Researcher: A tryptophan on a helix, right beside an arginine, stands out at this site on our target, a cyclase/dehydrase-like protein.

The target sequence is: MSQELEALAELAELEQLEPAGEPTLEPGVSVERLNRWERRIQAEILIPHPVAPVWQVLTDYEALADFIPNLAVSRRLAHPEAKIRLEQVGTQPLLKINFRARVVVDIEEIYPQQIHFTCVAGDFSRFDGAWHLHPEATATRLSYAVHLRPRANLPVRWIEGRITRGIQVNLLAIRQRVGQLMVP

The starting minibinder, 66 residues long, is: QDDIDAFLAYVALWKEADDETKRRLNRRKRAYARENGIDLDADEEFTESEHKALLRFARMALKRLQ

Here is the predicted structure of the unmutated complex.
Amino acid sequence: MSQELEALAELAELEQLEPAGEPTLEPGVSVERLNRWERRIQAEILIPHPVAPVWQVLTDYEALADFIPNLAVSRRLAHPEAKIRLEQVGTQPLLKINFRARVVVDIEEIYPQQIHFTCVAGDFSRFDGAWHLHPEATATRLSYAVHLRPRANLPVRWIEGRITRGIQVNLLAIRQRVGQLMVP
Amino acid sequence: QDDIDAFLAYVALWKEADDETKRRLNRRKRAYARENGIDLDADEEFTESEHKALLRFARMALKRLQ
Repeated sequence: MSQELEALAELAELEQLEPAGEPTLEPGVSVERLNRWERRIQAEILIPHPVAPVWQVLTDYEALADFIPNLAVSRRLAHPEAKIRLEQVGTQPLLKINFRARVVVDIEEIYPQQIHFTCVAGDFSRFDGAWHLHPEATATRLSYAVHLRPRANLPVRWIEGRITRGIQVNLLAIRQRVGQLMVP
Repeated sequence: QDDIDAFLAYVALWKEADDETKRRLNRRKRAYARENGIDLDADEEFTESEHKALLRFARMALKRLQ
């Protein structure tokens, strides 16, 4: 079996994290290939809950690792100006290795609609983007956008699929976590 | 050998290398690309042949880092 088929099989296994009875409503994802090194990725999901609990889940930064799959570390770091600095480490179990990706971001909150992040250290020379929370009646449309460039300067095409699948899985996990908070 | 696994293993080891080793590996990558007719400074997506050549580089570099 070719290496590409093995990678696709592993990605398909990650897609089976959703319960079998759930609808086929996957989070929408789009990828813009800016050049051989950089991607802009956008995704969104409808969460059937108001903005406030969604904001609470997203801004409880150190709890993110409790429920987001493949997020091993989400830890607030000291910042000289008392701003929000967050270290995150993601892992991906692969057939032969446990791949780790680390990012340190500075966060700016524009309550209750926007969370902006800019990378300052880690495995990406660019990892900048935002969460946007758009109220829609009693629901929230949550969107995520990131502009990324891996520091290793190897073709990003080989990890693009893993990144996009991970974003989709993370959005589903966020929706599930918000729903858990709303259950009396 | 799975070329995607070799690529990811190379990246994992590159991440743990000191700055001098990282620069040396980047220089070797550029030399390898030149030998294989790959312009790393172009903006266009790599062709399939270019992707395979860069994966071969990652495999070779991984062996040298052992």

Modeller: Every structure and outcome I describe is computed, so better and worse reflect predicted interfaces rather than measured affinities.

Researcher: Can you tell me whether A9V, in the binder's first helix, damages the interface?

Modeller: No, predicted binding stays about the same. Neither version settles convincingly on the target, so there are no reliable contacts to compare. The starting design stays.

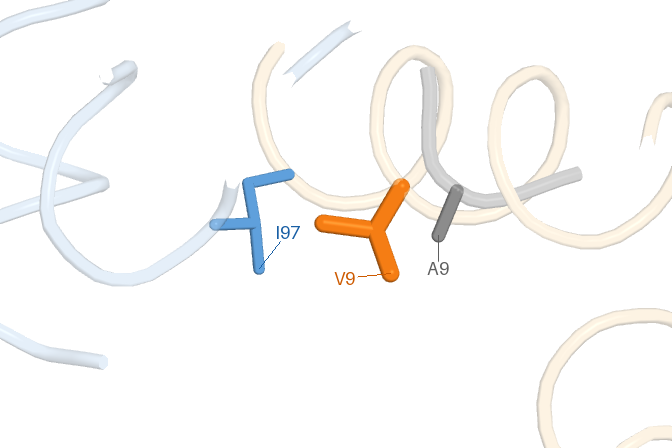
A9V near target I97, with the old side chain gray, the new one orange and the target blue. Here and below, any dashes link polar atoms that lie close in one sampled model; the description keeps to bonds found in a majority of the models.

Researcher: Is F7Y, in the same helix, harmful or helpful?

Modeller: Helpful in the prediction, making this the best design so far. The binder now has a defined placement, with Y7 against target L154, P155 and W158 and hydrogen-bonded to the backbone of target N153. The added hydroxyl plausibly anchors the ring.

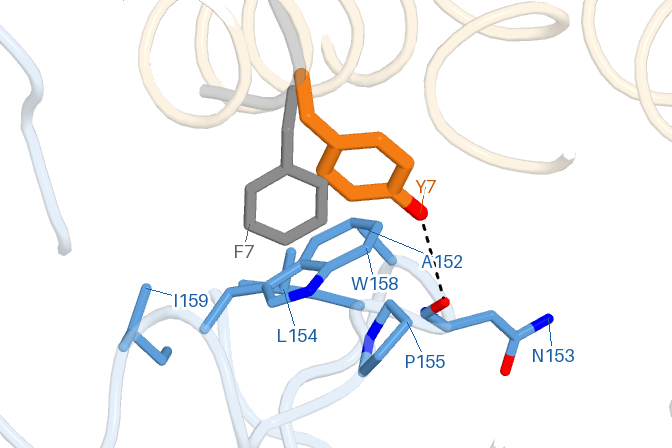
F7Y among target N153, L154, P155 and W158.

Researcher: With F46L in the binder's loop and H51A in its third helix, is binding tightened or loosened?

Modeller: Tightened, by the look of the prediction, and both carry forward. F46 lies against target R36, W37 and P155; L46 trades W37 for W158 and bonds through its backbone to target R157. A51 gives up histidine's packing and hydrogen bonds with target R157 and W158. Binder D43 and the A42 backbone also gain bonds to target W37. Neither change can take the credit alone.

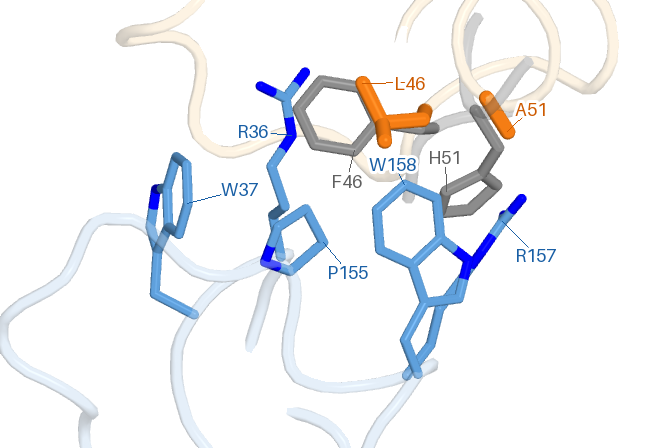
F46L and H51A with target R36, W37, P155, R157 and W158.

Researcher: What would you expect from L13W in the first helix?

Modeller: Expect much weaker binding, so L13 stays. Leucine rests on target I97, whereas tryptophan finds no lasting partner. Its large ring may simply fit poorly there.

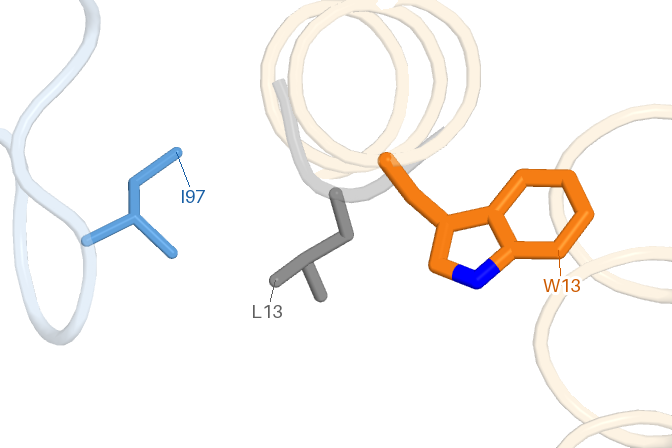
L13W beside target I97.

Researcher: Does combining L13M, E45Q and A51Y do anything to binding?

Modeller: Yes, it greatly weakens predicted binding, and the variant is dropped. No reliable placement remains. The changes disturb binder L13, which touches target I97, remove the charge that pairs binder E45 with target R39, and add bulk near target W158. Any of these could contribute.

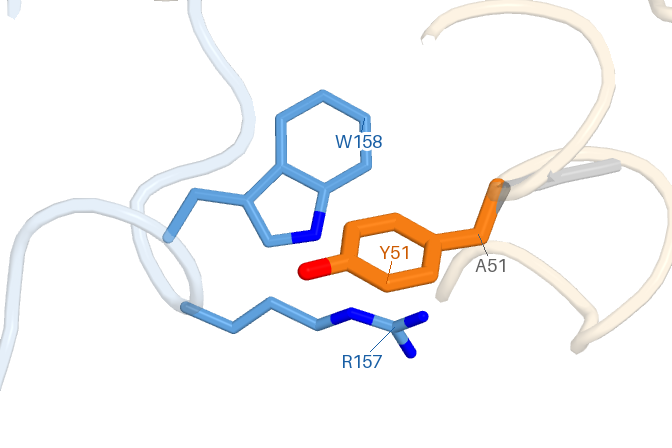
A51Y near target R157 and W158, with the variant laid onto the earlier design's pose.

Researcher: Does D43E, in the loop, damage the interface?

Modeller: Yes, modelled binding suffers, so D43 stays. The backbone pairing with target R36 survives, but the longer side chain swaps a hydrogen bond to target W37 for one to N35. It also approaches target E38, where like charges may repel.

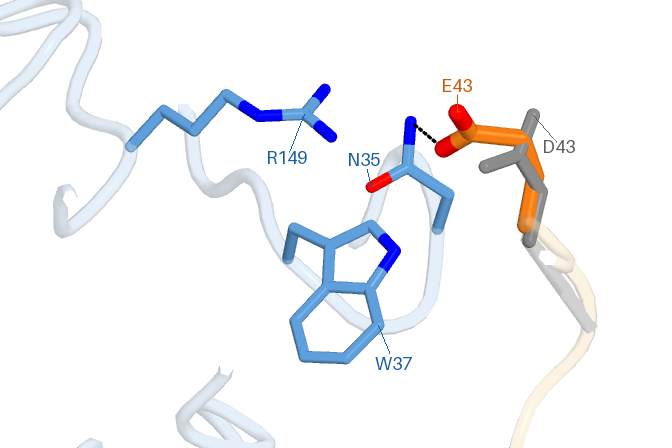
D43E with target N35, W37 and R149.

Researcher: Is A12Q, in the first helix, harmful or helpful to the complex?

Modeller: Helpful, as computed, and it joins the best design so far. Alanine touches only target F99. Glutamine lies along target I97 and F99 and hydrogen-bonds to the R100 backbone. Its carbon stem and polar tip seem suited to a strand offering both greasy side chains and an available backbone.

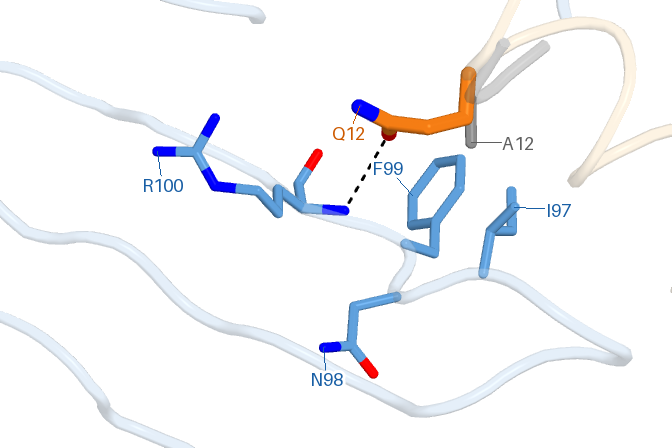
A12Q along target I97, N98, F99 and R100.

Researcher: With Q12 now in the binder, does D43E tighten or loosen binding?

Modeller: The prediction is looser again, so it is set aside. As before, glutamate leaves target W37 for N35 and sits near the negative E38. The improved helix apparently does not offset that cost.

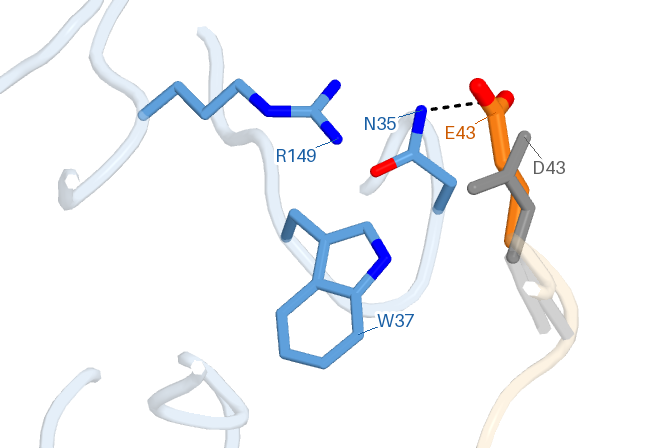
D43E beside target N35, W37 and R149.

Researcher: What would you expect if A42D and E44D were both applied to the loop?

Modeller: Expect far weaker binding; neither is kept. The backbone bond at binder position 42 moves from target W37 to R36, while position 44 keeps its own to R36. Binder L46 and L54 both lose their packing against target W158, suggesting that the disturbance spreads.

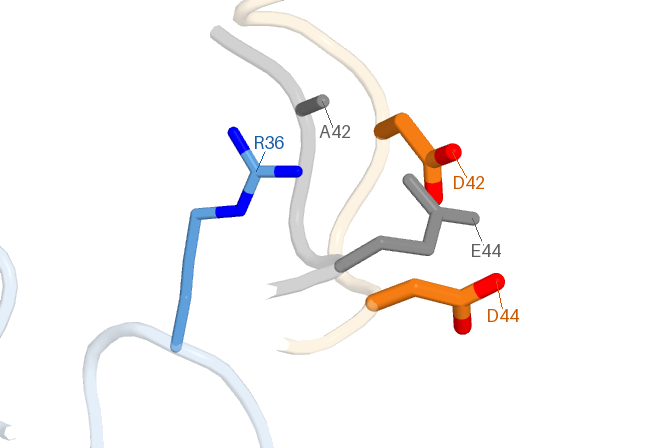
A42D and E44D near target R36.

Researcher: Does A42D do anything by itself?

Modeller: Yes, it sharply weakens predicted binding, so A42 stays. The backbone bond again switches from target W37 to R36, and binder E48 loses its salt bridge to target R157. In this setting aspartate alone is enough to do harm, perhaps by shifting the loop.

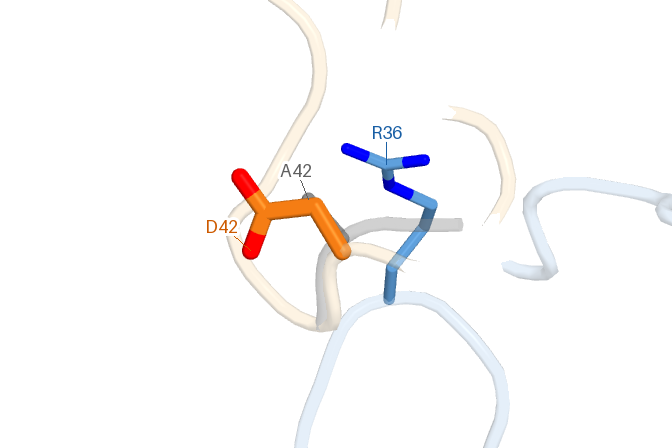
A42D beside target R36.

Researcher: Would A42D, D43E and E44D together damage the interface?

Modeller: Yes, predicted binding suffers badly, and the variant is discarded. D42 gains a salt bridge to target R36, but binder positions 42 and 43 both lose their bonds to target W37. Binder L46 also leaves target W158, and binder E48 leaves target R157. The new charge pair seems too little compensation.

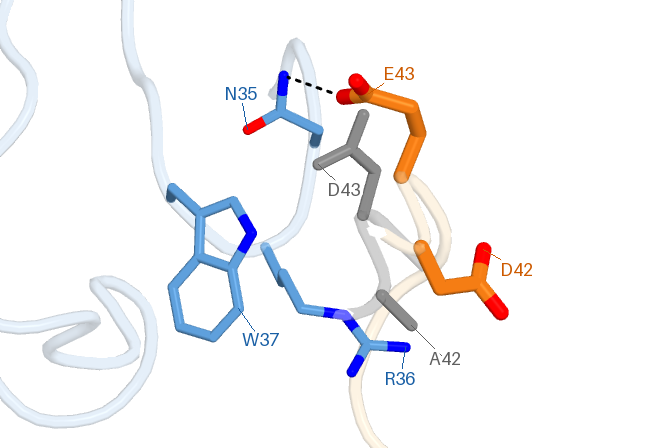
D43E and A42D with target N35, R36 and W37.

Researcher: Is the combination of A9V, K29Q and D43E harmful or helpful?

Modeller: Helpful, according to the prediction, and all three enter the best design so far. V9 extends alanine's contact with target I97 to L94 and L95, a natural match for a branched hydrophobic side chain. In the second helix, Q29 hydrogen-bonds to target N153, which lysine only grazes. E43 again trades target W37 for N35. Since D43E alone is unfavorable, the other changes may outweigh it, but their shares are unresolved.

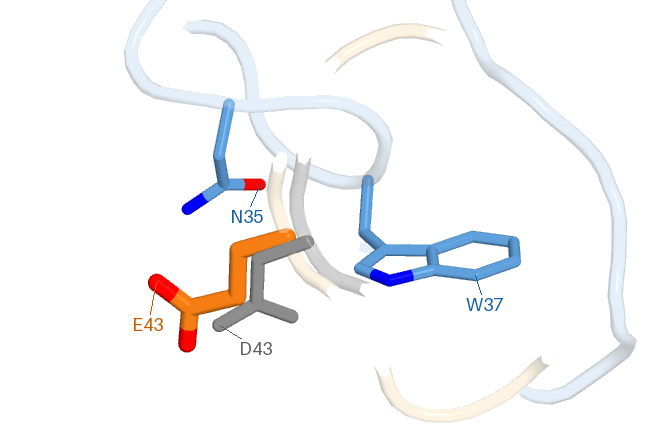
D43E near target N35 and W37.

Researcher: With Q29G and L46F, is binding tightened or loosened?

Modeller: Greatly loosened in the model, so Q29 and L46 remain. Glycine loses the bond to target N153 and tends to destabilize helices. Phenylalanine contacts target W37 in place of W158, and the binder's A42 backbone moves from target W37 to R36. Either change could be responsible.

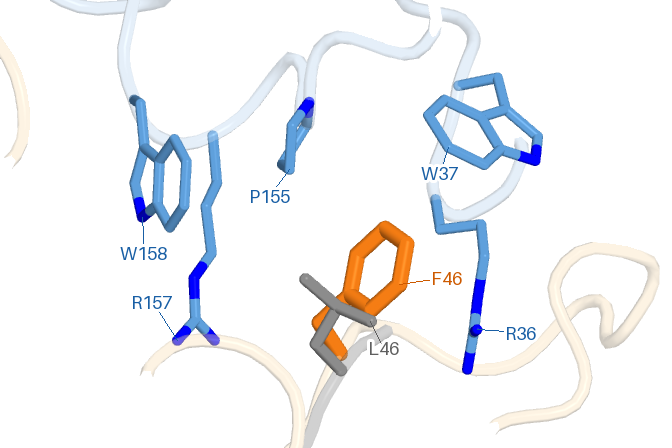
L46F among target R36, W37, P155, R157 and W158.

Researcher: What should I expect from E44S in the loop?

Modeller: Expect weaker binding, so E44 stays. Both residues bond through their backbone to target R36, and binder E45 even gains contact with that arginine. The contacts don't explain the decline.

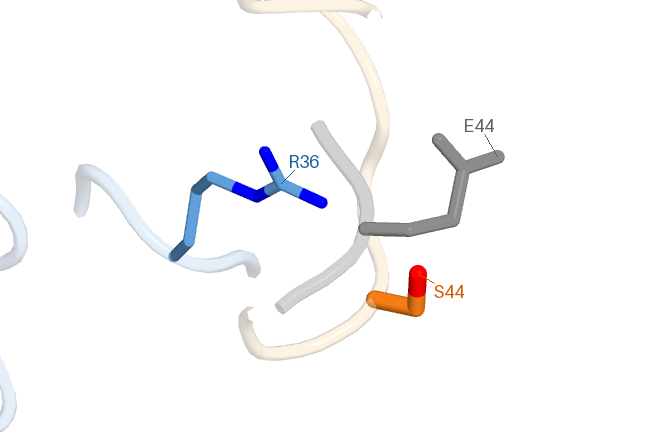
E44S beside target R36.

Researcher: Does A42D paired with L55I do anything at all?

Modeller: Not really; predicted binding is about level, and the best design so far is unchanged. In the third helix, I55 rests on target W158 just as leucine does. This time the D42 backbone keeps its bond to target W37 while adding R36. That may be why aspartate is tolerated here, though L55I and the earlier changes cannot be separated as causes.

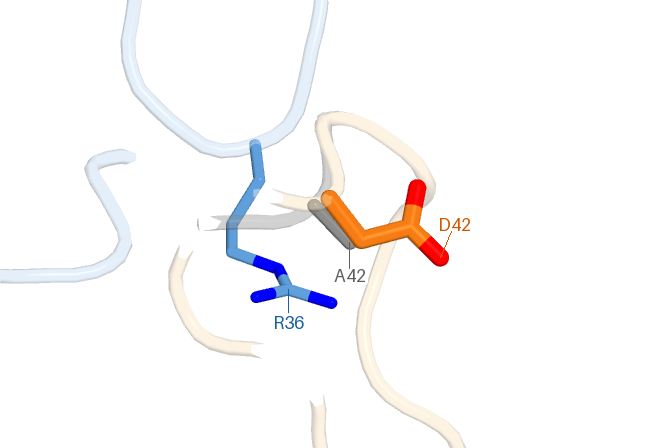
A42D next to target R36.

Researcher: Can you tell me whether L13F damages the interface?

Modeller: Yes, binding is predicted to suffer, and L13 is retained. At this stage neither residue holds a consistent target contact. Binder E45 loses a salt bridge to target R157, but the contacts don't show how that follows from a change in the first helix.

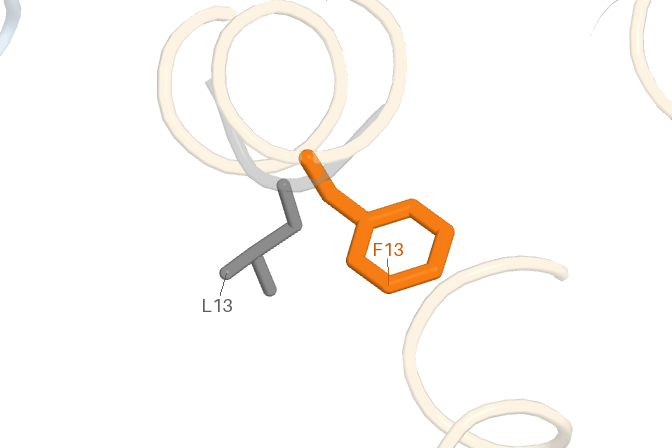
L13F, with no target residue close enough to be drawn.

Researcher: Are L40T and E45D, both in the loop, harmful or helpful?

Modeller: Very harmful in the prediction, so both are dropped. E45 forms salt bridges with target R39 and R157, which the shorter aspartate only brushes. Lost reach is a plausible cause. Binder position 40 has little target contact either way, but threonine might alter the loop's shape.

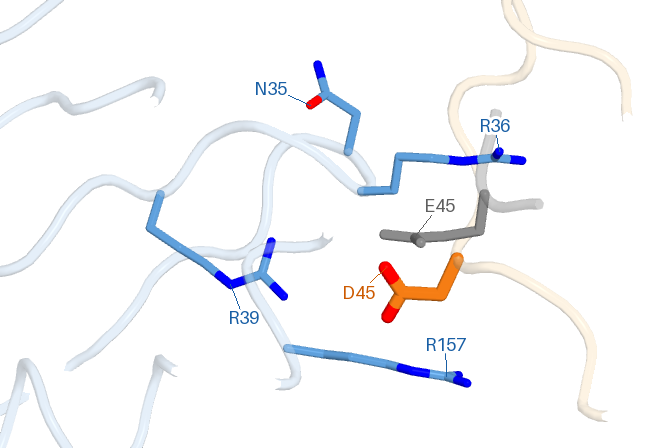
E45D with target N35, R36, R39 and R157.

Researcher: With A51V in the third helix, is binding tightened or loosened?

Modeller: Much looser, as modelled, so A51 stays. Alanine only skims target R157 and W158. Valine presses against W158, while binder L46 loses its contact with that ring. The extra bulk may disrupt a more useful fit.

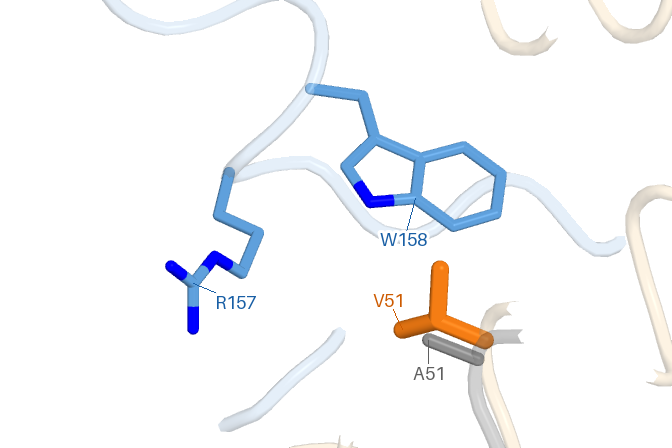
A51V beside target R157 and W158.

Researcher: Which design comes out best overall?

Modeller: The one carrying F7Y, A9V, A12Q, K29Q, D43E, F46L and H51A. Its predicted binding is far better than the start's, and its interface is modelled with confidence.

Its sequence is: QDDIDAYLVYVQLWKEADDETKRRLNRRQRAYARENGIDLDAEEELTESEAKALLRFARMALKRLQ

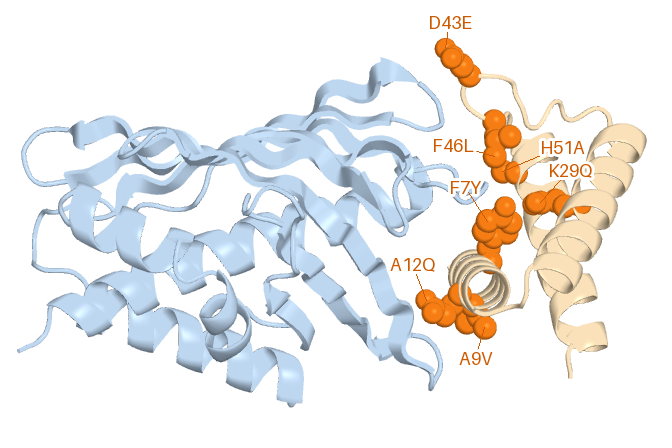
The whole final complex, with the target pale blue, the binder pale orange and the side chains that differ from the start as orange spheres.

Researcher: So what does this target want from a binder?

Modeller: The predictions favor a helix that covers hydrophobic surface and hydrogen-bonds to the backbone nearby. Binder I4, L8, V9 and V11 supply nonpolar side chains for a patch including target L94, I97, F99 and W158. Binder Y7 and Q12, each an improvement on its own, combine packing with polar tips that reach the backbone at target N153 and R100. Around them, binder Q29 bonds to target N153, while binder D5 and K15 pair with target R162 and D123.

In the binder's loop, they favor backbone bonds to target R36 and W37, with alanine the safer choice at 42 and glutamate at 44. Binder position 45 appears to need an acid long enough to reach target R39 and R157. Leucine at binder position 46 lies against target W158, and a small alanine at binder position 51 seems to leave room for that fit.

The predictions argue against aromatic rings at binder position 13, added bulk at 51, and most loop changes that give up the bonds to target W37 or draw binder L46 away from target W158.